# A nanobody against a gamma-glutamylcyclotransferase family protein

The surface covered by this nanobody was a patch of β-strands rich in arginine and lysine, with an exposed tryptophan on a neighbouring helix. It belongs to a gamma-glutamylcyclotransferase family protein from Syntrophomonadaceae. All structures and mutational effects described here came from computation, with no experimental measurement.

Target sequence: MIRVFVYGTLMRGGHYHQQFLTGHKFLGNGVISGYALYGLGSYPGVVPEKGEQVRGEVYGIDWKTLHKIDILEDNGSLYNRKRVRVVMADGRTTRAYVYVWNGPVRLEDRVAYEDQPWSG

Starting nanobody: QVQLVESGGGLVQPGGRLRLSCAASGFPFKENEMQWYRQSPGTERELVAAISGDGGYTDYGDSVKGRFTISRDNAKTTVYLEMNSLKPEDTATYYCSADEDIDDYWGRGTQVTVSS

Numbering is sequential along each chain and follows no antibody scheme. Every mutation was in the nanobody, and each trial was built on and compared with the best design so far, called the reference.

## Trial 1: D54I/Y57F

In CDR2, D54 hydrogen-bonded to target W63, while Y57 lay against W63 and L66 and hydrogen-bonded to R81. After D54I/Y57F, the binder was predicted to hold the target more loosely than the reference did. The complex could not be modelled reliably. Both mutations removed hydrogen-bonding groups, so either could have been responsible.

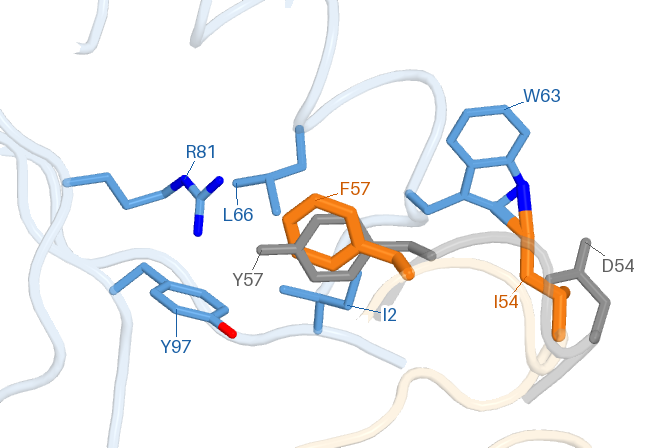
D54I and Y57F near target W63, L66 and R81, with old side chains in gray, new ones in orange and target residues in blue. The close-ups each come from a single predicted structure, whose polar contacts are dashed; a bond that most other predictions lack is treated as absent in the text.

## Trial 2: D59T/D101E

D59 in CDR2 made a salt bridge with target R81 and a hydrogen bond to Y97. D101 in CDR3 paired with target K25, and its backbone bonded to R3. The D59T/D101E variant performed worse than the reference in the prediction. E101 preserved the aspartate's contacts, but T59 only grazed R81 and Y97, making the lost charge at 59 the likelier cause.

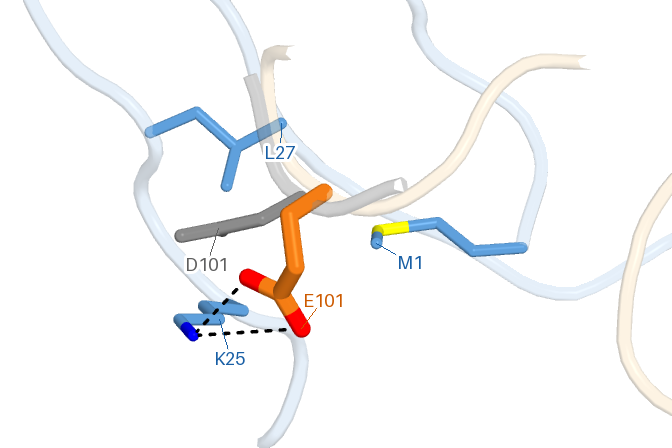
D101E beside target M1, K25 and L27.

## Trial 3: E33S/D104E

E33 in CDR1 formed a salt bridge with target R83. D104 in CDR3 paired with target R3 and R95 and hydrogen-bonded to T94. Introducing E33S/D104E gave tighter predicted binding, and this became the reference.

The binder shifted on the target. S33 only brushed I2 and W63, while E104 took over the R83 salt bridge and rested against R95. Binder Q35 moved from R95 to W63, and framework Y37 gained a hydrogen bond to target Y97. A smaller residue at 33 and a longer acid at 104 may have let the binder settle better, but their contributions were not separated.

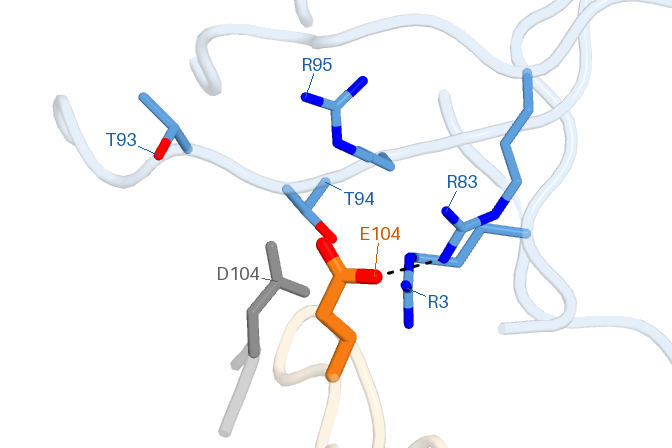
D104E among target R3, R83, T94 and R95.

## Trial 4: N32H

N32 in CDR1 had no persistent contact with the target. N32H appeared to leave predicted affinity far lower, and no trustworthy pose emerged. The contacts did not explain this, though the asparagine may have supported the loop's shape.

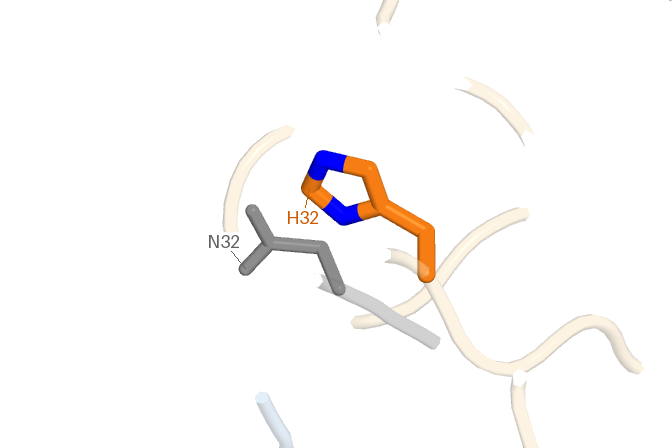
N32H, with no target residue near enough to draw.

## Trial 5: E104R

E104 paired with target R83 and lay against R95. When E104R was applied, predicted binding went down sharply, and the binder could not be placed with confidence. The charge reversal probably set an arginine against the target's own arginines, replacing attraction with repulsion.

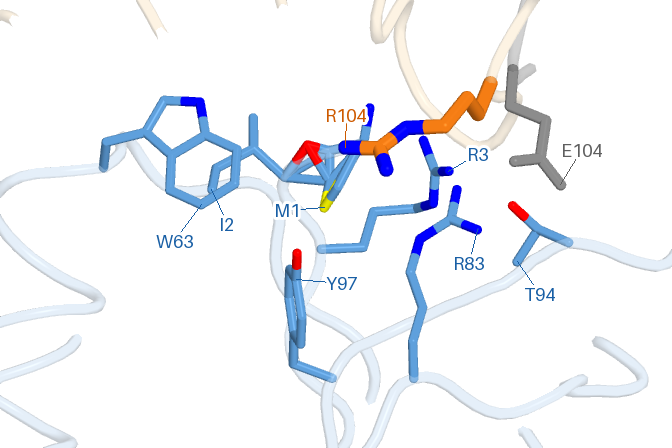
E104R, overlaid on the reference pose, near target R3, R83 and T94.

## Trial 6: D101S/I102S

D101 touched target R3, K25 and L27. Next to it in CDR3, I102 nestled among target L27, M88, R92 and T94, with a backbone hydrogen bond to T94. After D101S/I102S, the modelled hold on the target was much looser, with no convincing pose. Serine could supply neither the charge nor the hydrophobic bulk, and either loss might have mattered.

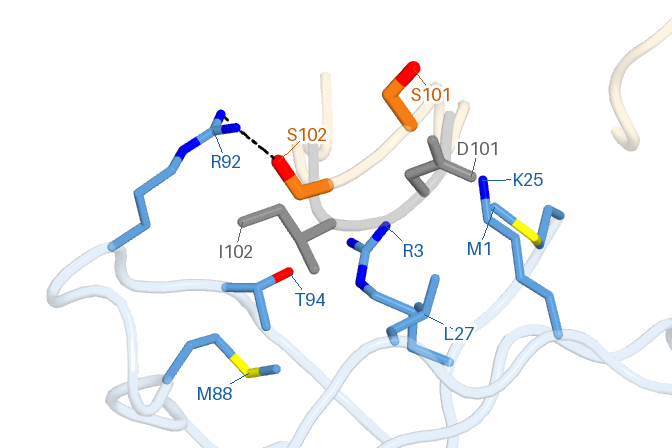
D101S and I102S near target K25, L27, M88, R92 and T94.

## Trial 7: Y57N/D101G

Y57 now lay on target W63 and K64, and D101 still met R3, K25 and L27. The Y57N/D101G variant was predicted to perform far worse than the reference. N57 touched only W63, and G101 kept just the backbone bond to R3. The pose moved, taking binder Q35 off W63. Losing the tyrosine's broad ring plausibly loosened the grip on the helix, although this trial could not apportion the cost.

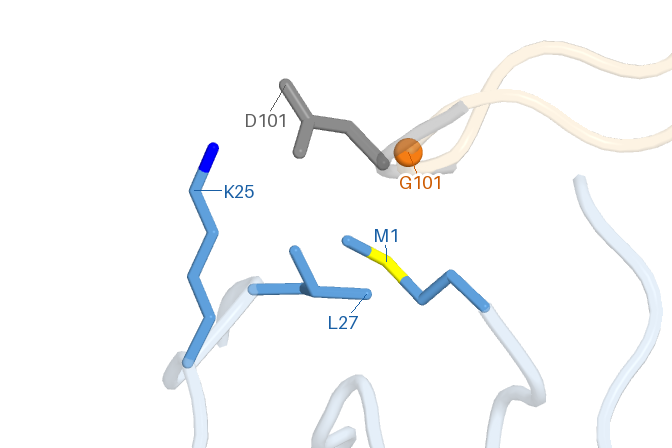
D101G beside target M1, K25 and L27.

## Trial 8: Q35F

Q35 in CDR1 lay against target W63 and hydrogen-bonded to it. With Q35F introduced, the prediction was tighter binding, and the mutation was carried forward.

F35 packed against target R83. Framework L47 moved from W63 onto R83, while Y37 traded its bond to Y97 for one to R83 and leaned on R95. Arginine offers a flat guanidinium group and an aliphatic stem, both good partners for an aromatic ring, which likely explains the gain.

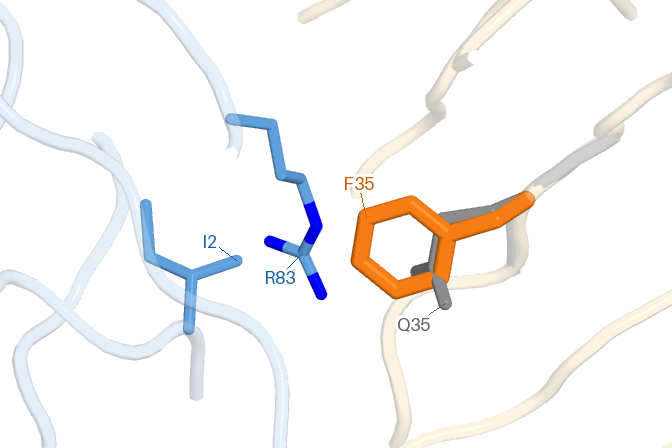
Q35F beside target I2 and R83, with the previous binder overlaid on the new pose.

## Trial 9: E31D/F35Q

E31 in CDR1 only skimmed target M1, while F35 rested on R83. It seemed that E31D/F35Q left computed affinity lower. D31 made no lasting contact, Q35 returned to W63, and binder Y37 lost its hold on R83 and R95. This largely reversed the previous trial, pointing to the missing ring as the main cause.

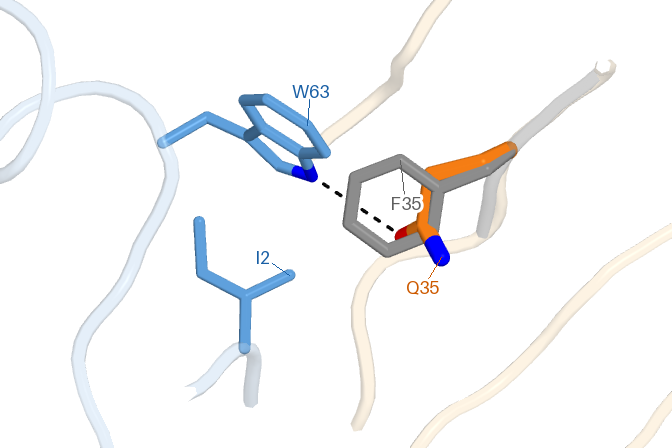
F35Q beside target I2 and W63, with the previous binder overlaid on the new pose.

## Trial 10: Y57S/I102P

Y57 spanned target W63, K64 and H67, and I102 sat among L27, M88, R92 and T94. Once Y57S/I102P was applied, predicted binding fell steeply. S57 reached only W63, P102 lost steady contact, and binder D101 let go of R3 and K25. Proline has no backbone NH and restricts loop geometry, so it may have pulled CDR3 off the strands, on top of any cost from shrinking Y57.

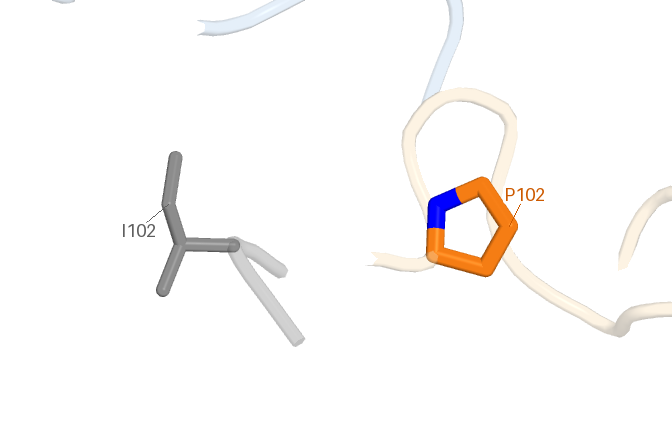
I102P, with the previous binder overlaid on the new pose and no target residue near enough to draw.

## Trial 11: D101W/I102W

D101 held target R3 and K25, and I102 occupied its niche by L27 and M88. After D101W/I102W, the binder was expected to hold on far more loosely than the reference. No dependable pose was found. Adjacent tryptophans were probably too bulky for a loop lying so close to the strands.

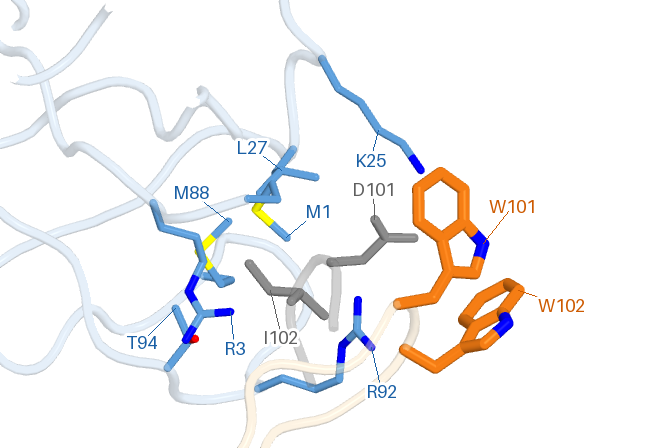
D101W and I102W, overlaid on the reference pose, near target R3, K25, L27, M88 and T94.

## Trial 12: S33E/D101E

In this reference, S33 hydrogen-bonded to target W63 and the backbone of M1, while D101 held R3 and K25. The S33E/D101E variant performed worse in the model. E101 kept the aspartate's contacts and added M1. E33 turned to I2 and Y97 without regaining its original salt bridge, and binder Y37, L47 and A50 lost their packing on R95, R83 and W63, respectively. Crowding at 33 seemed the likelier problem.

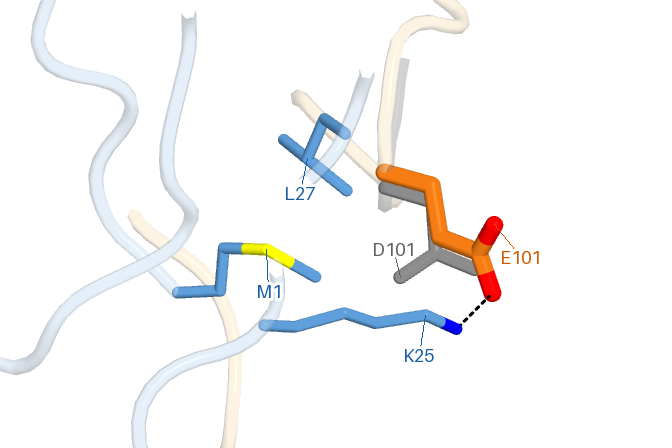
D101E with target M1, K25 and L27.

## Trial 13: D101G

D101 used its side chain to pair with target K25 and its backbone to bond to R3. Introducing D101G alone left predicted binding about steady, and the reference was unchanged. The salt bridge disappeared, but the backbone bond survived. The side chain therefore seemed dispensable, suggesting that the partner mutations at 57 and 102 did most of the harm in trials 6 and 7, although those used an earlier reference.

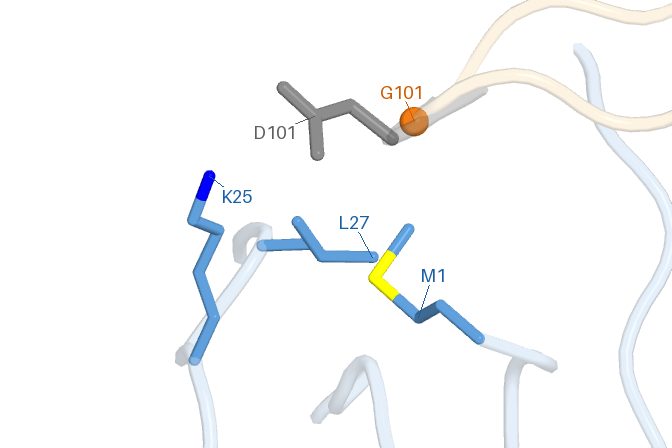
D101G with target M1, K25 and L27.

## Trial 14: D99N

D99 in CDR3 lay against target R3 and formed salt bridges with R3 and R83. D99N appeared to leave modelled affinity far lower, with no credible pose. Asparagine is nearly the same size as aspartate but neutral, so the charge between these arginines was probably what counted.

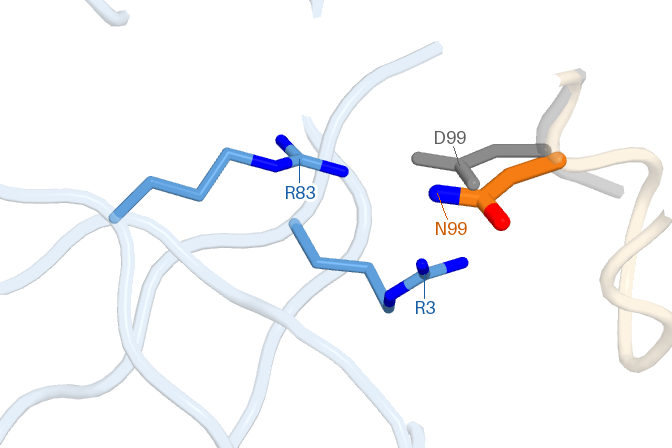
D99N, overlaid on the reference pose, near target R3 and R83.

## Trial 15: S33L/S52Y

S33 bonded to target M1 and W63, and S52 in CDR2 also touched W63. When S33L/S52Y was applied, computed binding dropped a long way. L33 met I2 but made no hydrogen bonds, and Y52 spread over M1, I2 and W63. Binder Y37, L47 and A50 again lost their packing, suggesting that the added bulk propped the surfaces apart.

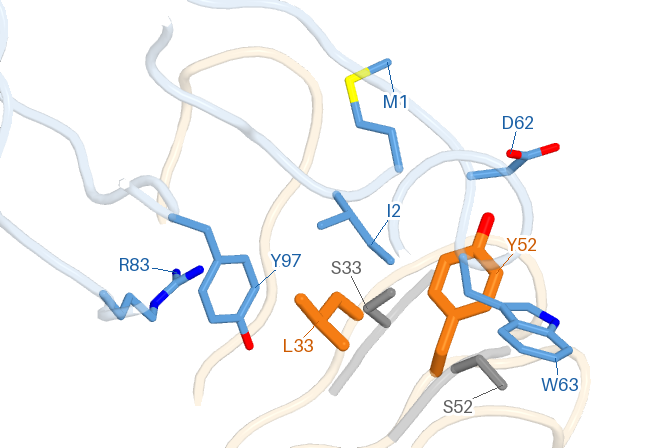
S33L and S52Y near target M1, I2, W63 and R83.

## Trial 16: S33E/E104D

S33 bonded to target M1 and W63, while E104 now lay along T94 and R95 and paired with R95. After S33E/E104D, which restored both starting residues, the predicted hold was much looser. E33 bonded to Y97, and binder D59 lost its own bond to that tyrosine. D104 stayed against T94 and R95, but its salt bridge switched to R3. The result supported the pair from trial 3, again without isolating either member.

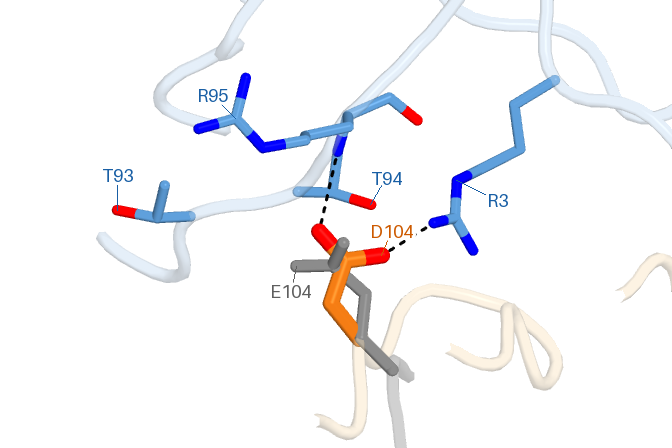
E104D among target R3, T93, T94 and R95.

## Trial 17: D59S/D99N

D59 touched target W63, paired with R81 and bonded to Y97, while D99 bridged R3 and R83. The D59S/D99N variant was predicted to fare far worse than the reference and could not be positioned reliably. D99N had done as much alone, so this said little about D59S.

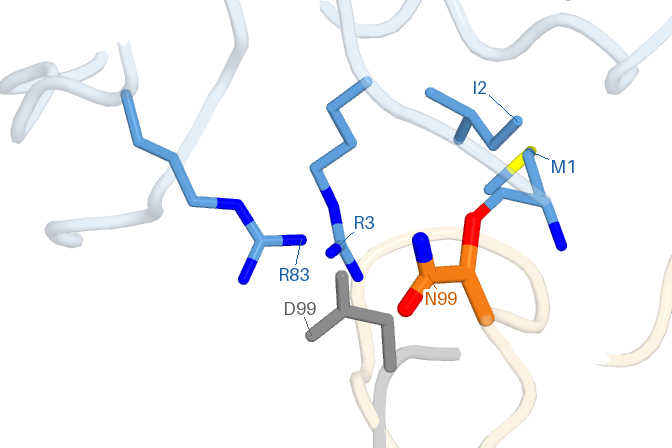
D99N near target M1, I2, R3 and R83.

## Trial 18: F35S

F35 packed against target R83. Introducing F35S gave much looser predicted binding. S35 made no stable contact, and binder L47 also came away from R83. A new salt bridge from E104 to target R3 did not compensate, presumably because serine left a gap where the ring had been.

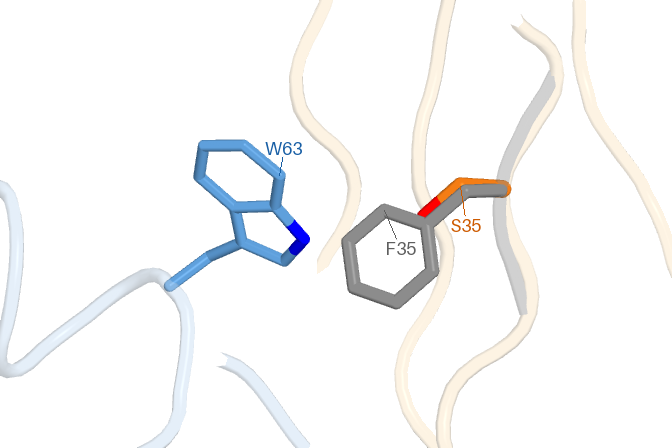
F35S near target W63, with the previous binder overlaid on the new pose.

## What the target wants from a binder

The best design overall was the one from trial 8, carrying E33S/Q35F/D104E. It was predicted to bind far better than the starting nanobody, with moderate confidence in the modelled interface.

Final nanobody: QVQLVESGGGLVQPGGRLRLSCAASGFPFKENSMFWYRQSPGTERELVAAISGDGGYTDYGDSVKGRFTISRDNAKTTVYLEMNSLKPEDTATYYCSADEDIDEYWGRGTQVTVSS

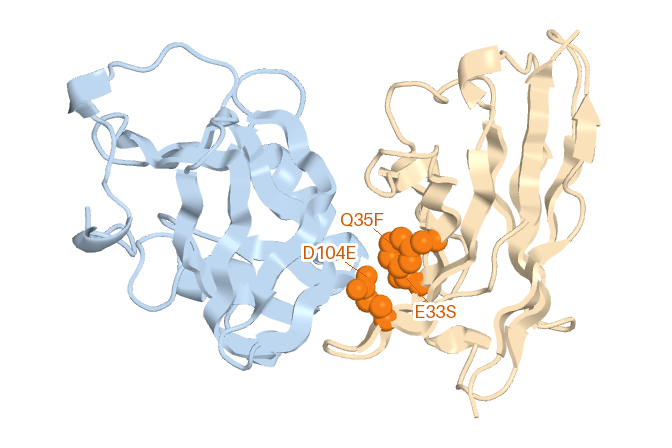
The final complex, with the target in pale blue, the binder in pale orange and the mutated side chains as orange spheres.

The predictions favored acids facing the target's arginines, most clearly D99 between target R3 and R83, and E104 at R95. D59 opposite R81 probably helped too. Not every salt bridge mattered, since binder position 101 tolerated glycine, which kept only the backbone bond to R3.

They also favored well-fitted packing. The clearest case was phenylalanine at 35 against target R83, supported by framework Y37 and L47. Evidence from paired mutations pointed to a medium-sized hydrophobe such as isoleucine at 102, by target L27 and M88, a tyrosine at 57 along the W63 helix, and a small polar residue at 33.

The changes to avoid, by these predictions, were neutralizing D99, putting a positive charge at 104, replacing F35 with a smaller polar residue, and swapping N32 for histidine. Less certainly, the same went for added bulk at 33 and 52, and for serine, proline or tryptophan at 102.